Our target was FabZ, the 3-hydroxyacyl-[acyl-carrier-protein] dehydratase of bacterial fatty acid synthesis. The site combined a largely nonpolar helical surface, a neighbouring strand and the loops around them.

This was the target sequence: MSNDKPFDLKAPLDINQIREILPHRYPFLLVDRIDEISETRVVGTKCVTMNEWFFQGHFPQRPVMPGVLMIEAMAQVGAVLALAREGGNSLALLAGVDQAKFRRIVQPGDVLRIEVEETYRRKTIGKTAGKIYANGELACEAIITFALSVQEK

We began with this three-helix minibinder of 70 residues: GYKLTKRQRAIIADFINRIKILEELAKKQKLKDGYSMDEQLKQFGIALDDKGKIIVLDKEKYEAFLEAIQ

Structure prediction before any mutation:
């Protein structure tokens, strides 16, 4: 018996639609919009603003978005695709990050384009290749491993 | 103490695990962006003790977080 659900997401997805897919909430929801989604690819947007909590102390002389939060944003964009065919209680757990590269500083006023391609998926384990562009310039890339956890309640 | 649903426990466990992975990545890559697990957890009104159990630092923030997650 198959547990697969039809793929029926069509971009763009606004924040309200994203909140129905992702369990993350303020201040750990880092995706503002999904611009493109298909069976193996998803593209999202994050607007980086001065009001974000992590700029309170980072840094006294220069606001800089932590690079690892770019990785989290990438993982959250990828999770929208990973969960596209799953039941409403499923989670996409972060299982690993490989080959992370940070190529430029991201600061308030930047608009991130987050491109994620699902490159491998077998049962509950999958991998994605992600790239983040800040105003057209490559800022971050990584390979993310995720694990699906089915929560039937 | 708080009585959490199975789903809330799973979401919180995932959240903590992600934060640990991110902090470890920042250290491994020698990033100078100041990310710390403790600061992230404080935004949700919590800390972890030496055994990894949740200490509630701010009930209003933690309760708001619990209400927001499904």
């Amino acid at each position: 018996m198959s547990n697969d659900k039809p793929f029926d997401l069509k971009a763009p997805l606004d924040i309200n639609q994203i909140r129905e897919i992702l369990p993350h909430r303020y201040p750990f929801l880092l995706v503002d919009r999904i611009d493109e989604i298909s069976e193996t690819r998803v593209v999202g947007t994050k607007c980086v603003t001065m009001n974000e909590w992590f700029f309170q102390g980072h840094f006294p002389q220069r606001p800089v978005m932590p690079g690892v939060l770019m990785i989290e944003a990438m993982a959250q964009v990828g999770a929208v695709l990973a969960l596209a065919r799953e039941g409403g209680n499923s989670l996409a757990l972060l299982a690993g990050v490989d080959q992370a590269k940070f190529r430029r500083i991201v600061q308030p006023g930047d608009v991130l384009r987050i491109e994620v391609e699902e490159t491998y998926r077998r049962k509950t384990i999958g991998k994605t290749a992600g790239k983040i562009y800040a105003n057209g310039e490559l800022a971050c890339e990584a390979i993310i491993t995720f694990a699906l956890s089915v929560q039937e309640k | 103490g708080y009585k959490l649903t199975k789903r809330q426990r799973a979401i919180i466990a995932d959240f903590i695990n992600r934060i640990k992975i991110l902090e470890e990545l920042a250290k491994k890559q020698k990033l100078k962006d100041g990310y710390s697990m403790d600061e992230q957890l404080k935004q949700f009104g919590i800390a972890l003790d030496d055994k990894g159990k949740i200490i509630v630092l701010d009930k209003e923030k933690y309760e708001a977080f619990l209400e927001a997650i499904q």

Every structure and binding outcome here came from computational prediction, not measurement. A script chose the replacements, and each variant was compared with the best design so far, which we called the reference.

## Variant 1: I69F

We started in the binder's third helix, where I69 only brushed the target's P23 and R25. With I69F, predicted binding was greatly reduced. No reliable complex emerged, so we could only infer that the larger, rigid ring fitted poorly against this target loop.

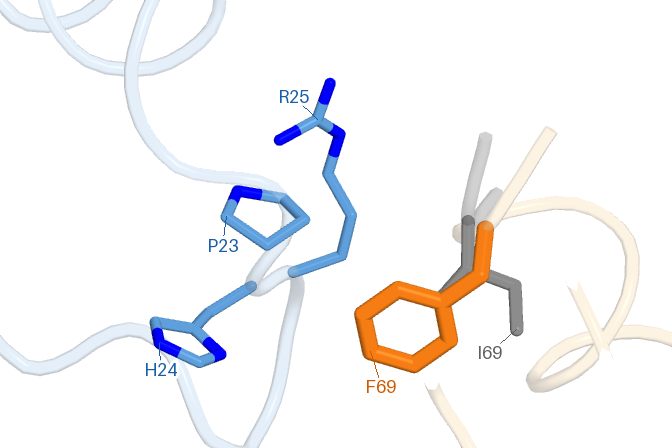
I69F is shown with the old side chain in gray, the new one in orange, and target residues P23, H24 and R25 in blue. Only one of the repeated predictions is pictured each time, with dashes for its possible hydrogen bonds; the discussion ignores those that don't recur across predictions.

## Variant 2: R7Q

R7Q replaced a first-helix arginine that lay against the target's N89 and hydrogen-bonded to its backbone. Predicted binding was sharply reduced. The glutamine merely grazed target residues N89 and Q151, probably being too short to keep that bond. Farther away, the binder's G34 lost its backbone hydrogen bond to the target's H58.

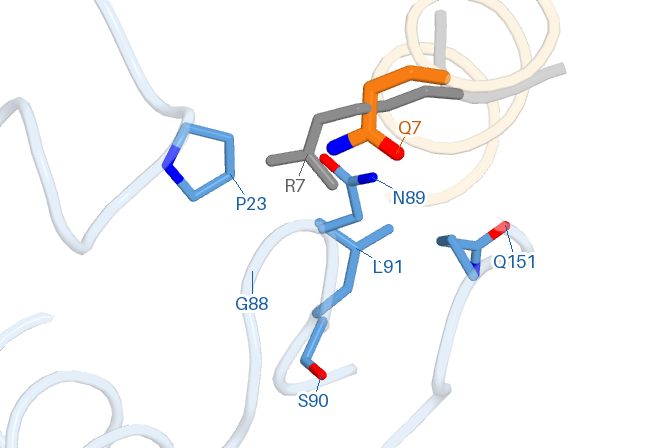
R7Q appears near target residues P23, N89, L91 and Q151.

## Variant 3: R18L+F44M

Next came a pair. The binder's R18, in the first helix, touched target residues F28 and L94, formed a salt bridge with E72 and hydrogen-bonded to the A92 backbone. F44, in the second helix, rested on the target's P27 and F28.

R18L+F44M greatly reduced predicted binding and left the binder's placement uncertain. Leucine could not supply arginine's polar bonds, a plausible cause, though F44M may have contributed.

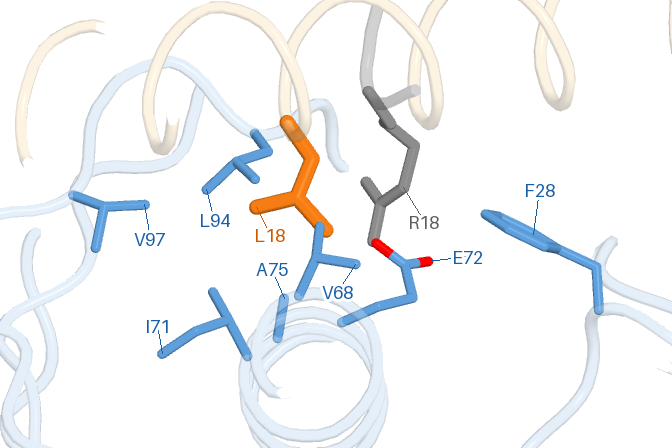
R18L is drawn among target residues including F28, E72 and L94.

## Variant 4: K32V+G34W

In the loop after the binder's first helix, K32 skimmed the target's F59, while the G34 backbone hydrogen-bonded to the target's H58. With K32V+G34W, predicted binding was reduced.

The valine made little contact. The tryptophan kept the backbone bond and settled on target residues P66, V68 and L69, exactly those that the binder's Y35 lost. Perhaps one ring displaced a better-placed one, although neither replacement was tested alone.

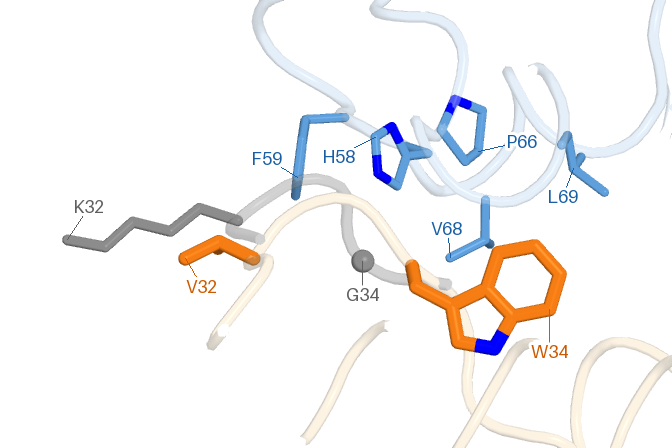
K32V+G34W is shown with target residues H58, F59, P66, V68 and L69.

## Variant 5: L25Q

L25Q put an amide in the first helix, where leucine had nestled against the target's V68, V97 and A100. Predicted binding was strongly reduced, and no dependable bound structure was found. Those greasy side chains probably offered glutamine nothing in exchange for the water it had to shed.

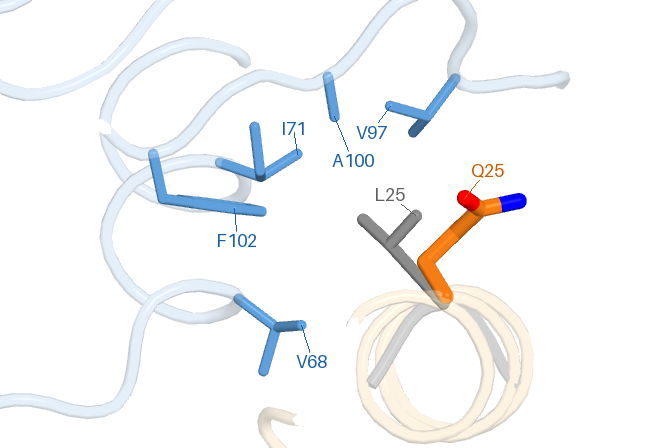
L25Q is overlaid on the earlier design's pose, beside target residues V68, I71, V97, A100 and F102.

## Variant 6: N17H

The binder's N17, also in the first helix, hydrogen-bonded to the backbone of the target's L94. N17H left predicted binding much reduced. Without a trustworthy complex to inspect, we could only suspect that histidine's ring did not fit where the smaller amide had.

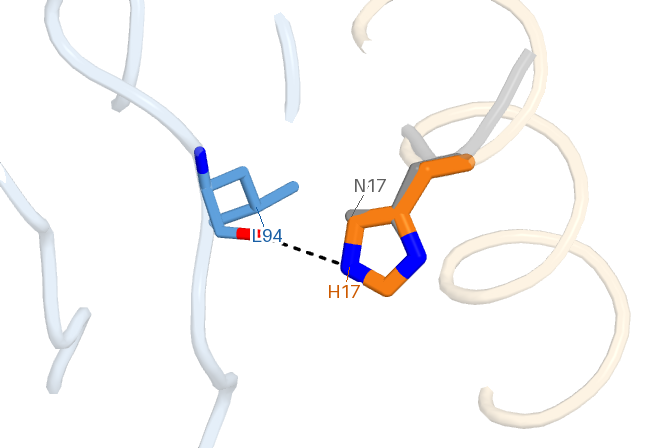
N17H appears next to the target's L94.

## Variant 7: D14W+L25F

D14W+L25F brought aromatic rings into the first helix, where D14 leaned on the target's L93 and L25 on its V68, V97 and A100. Predicted binding was greatly reduced. The binder could not be placed reliably, possibly because either ring, or both, crowded the interface.

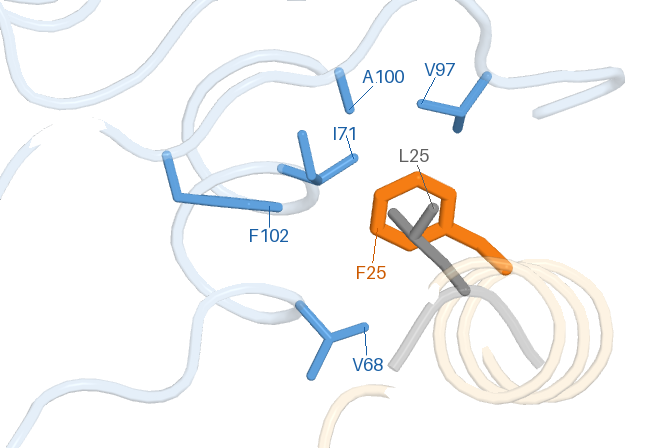
L25F is shown with target residues V68, I71, V97, A100 and F102.

## Variant 8: G34L

G34L took us back to the loop glycine whose backbone bonded to the target's H58. Predicted binding was reduced by a wide margin.

The bond survived and leucine met the target's H58 and F59, but the binder's Y35 lost contact with the target's P66. Both variants at this position had thus disturbed Y35, suggesting that glycine's small size or flexibility helped seat the tyrosine.

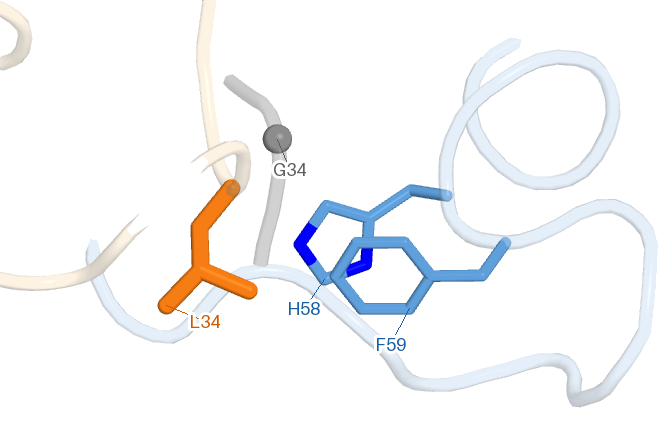
G34L is drawn beside the target's H58 and F59.

## Variant 9: I21M

I21M exchanged a branched first-helix side chain, resting on the target's L94, for an unbranched one. Predicted binding was improved, and this variant became the reference.

Methionine still touched L94, while the binder's A10 gained contact with the target's Q151. A more flexible side chain may have let the helix settle, though the local contacts did not explain the gain.

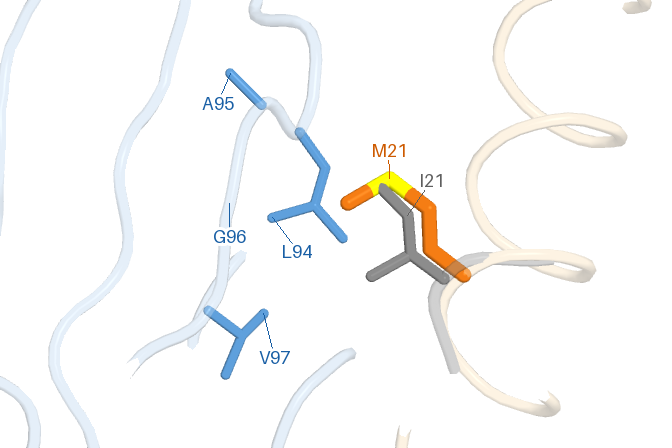
I21M appears alongside target residues L94, A95, G96 and V97.

## Variant 10: F15V

In that reference, F15 of the first helix lay against the target's H24 and F28. F15V improved predicted binding and was carried forward with I21M.

Valine retained the F28 contact, and the binder's R18 now reached the target's H24. Removing the ring plausibly made room for the arginine.

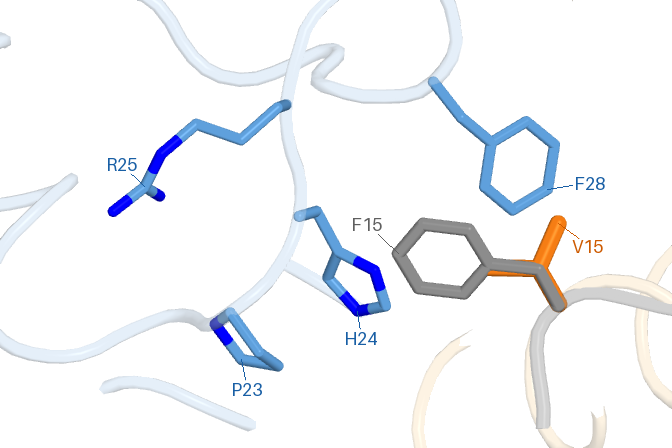
F15V is shown with target residues P23, H24, R25 and F28.

## Variant 11: E39A+F65Y

Now we moved to the rim. E39, in the second helix, brushed the target's W53, and F65, in the third, grazed its R25, Y26 and P27. With E39A+F65Y, predicted binding was improved, so both replacements joined the reference.

Alanine remained marginal to W53, whereas tyrosine sat against P27. Aromatic rings often pair well with proline, which may explain the gain, but removing glutamate's charge could also have helped.

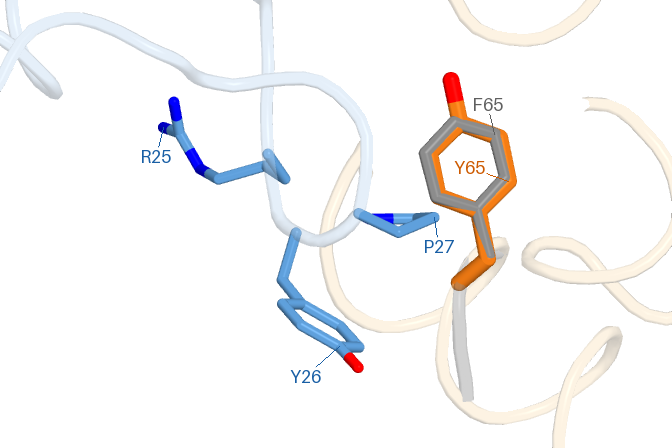
F65Y is drawn with target residues R25, Y26 and P27.

## Variant 12: R7M+R18L

By this point, the binder's R7 only skimmed target residues P23, G88, N89 and E152. Its R18 contacted the target's H24, F28 and L94 and still bonded to E72 and A92. R7M+R18L removed both charges, and predicted binding was sharply reduced.

No credible complex resulted. Suspicion fell on R18L, shared with variant 3, although it was never isolated.

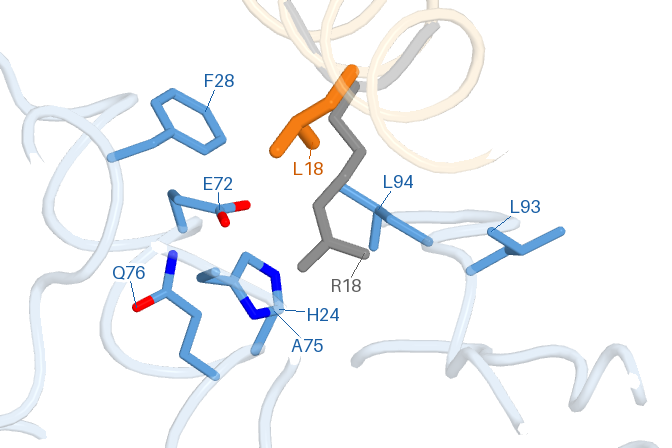
R18L appears among target residues including H24, F28, E72 and L94.

## Variant 13: R18Y

R18Y changed that arginine alone, putting a neutral ring in place of the group that engaged the target's E72 and A92 backbone. Predicted binding was greatly reduced, with no well-defined bound arrangement. Tyrosine could donate a hydrogen bond, but probably could not make up for the salt bridge.

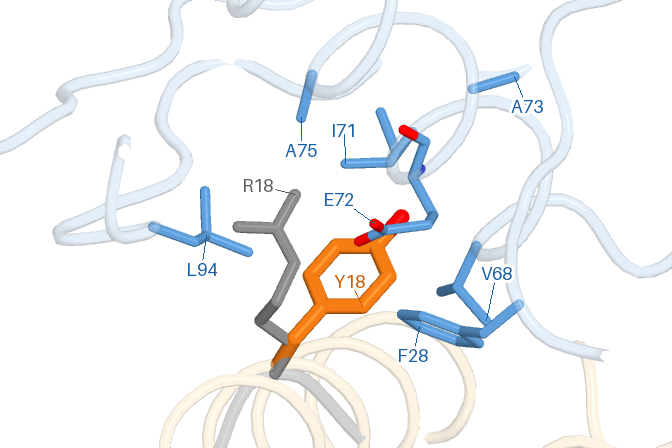
R18Y is superimposed on the earlier design's pose, near target residues F28, V68, E72 and L94.

## Variant 14: D14A+L22E

Along the first helix, D14 touched the target's L93, and L22 lay against its V68, I71 and E72. After D14A+L22E, predicted binding was heavily reduced.

The binder's position became unreliable. A negative charge between nonpolar side chains and the target's own glutamate seemed the likelier cause, though D14A could not be excluded.

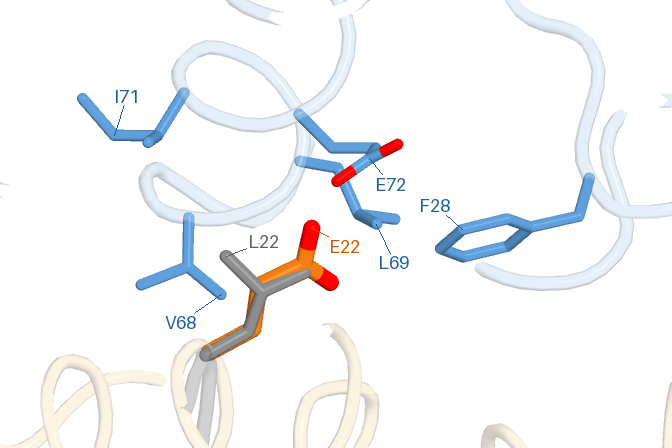
L22E is overlaid on the earlier design's pose, with target residues F28, V68, L69, I71 and E72.

## Variant 15: R18H

R18H offered histidine at the position that contacted the target's H24, F28 and L94 and bonded to its E72 and A92. Predicted binding was strongly reduced, and no convincing complex emerged. Shorter and mostly neutral, histidine presumably lacked arginine's combination of reach and charge, as had leucine and tyrosine.

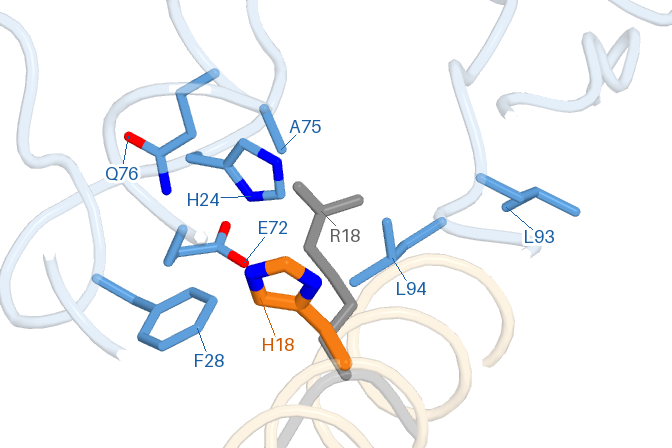
R18H is shown among target residues including H24, F28, E72 and L94.

## Variant 16: M21E+F44W

The binder's M21 rested on the target's L94, and its F44 on the target's P27 and F28. M21E+F44W greatly reduced predicted binding, leaving no dependable structure to examine. Charge against a leucine, an oversized ring against the target loop, or both could have been responsible.

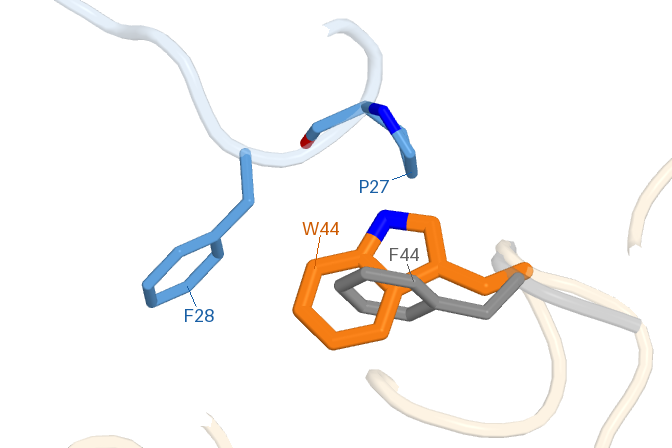
F44W is laid onto the earlier design's pose, beside the target's P27 and F28.

## What the predictions favored

The best design overall was variant 11, carrying F15V+I21M+E39A+F65Y: GYKLTKRQRAIIADVINRIKMLEELAKKQKLKDGYSMDAQLKQFGIALDDKGKIIVLDKEKYEAYLEAIQ

Its predicted binding was greatly improved over the start, and its interface was modelled with confidence.

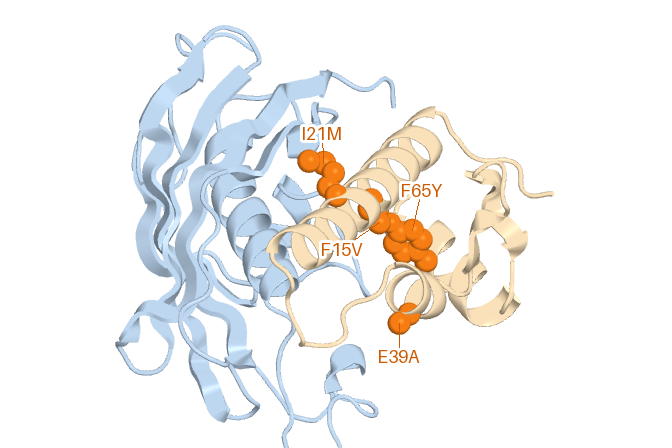
The whole final complex is shown with the target in pale blue, the binder in pale orange, and side chains differing from the start as orange spheres.

So what did FabZ want? The predictions favored a helix presenting arginine at binder position 18, linking the target's E72 and A92 backbone, with aliphatic side chains around it. These were a small valine at 15 against the target's F28, a flexible methionine at 21 against its L94, and leucines at 22 and 25 on the patch around its V68 and I71.

Beyond that core, they favored glycine at binder position 34, with Y35 lying on the target's P66, V68 and L69. The binder's F44 and Y65 covered the target's P27, though both positions were changed only in paired replacements. R7, N17 and I69 of the binder each outperformed the single replacement tried, despite modest contacts.

The things to avoid, by these predictions, were losing arginine at 18, putting polar or acidic groups against the nonpolar surfaces, and adding bulk at binder positions 17, 34 or 69.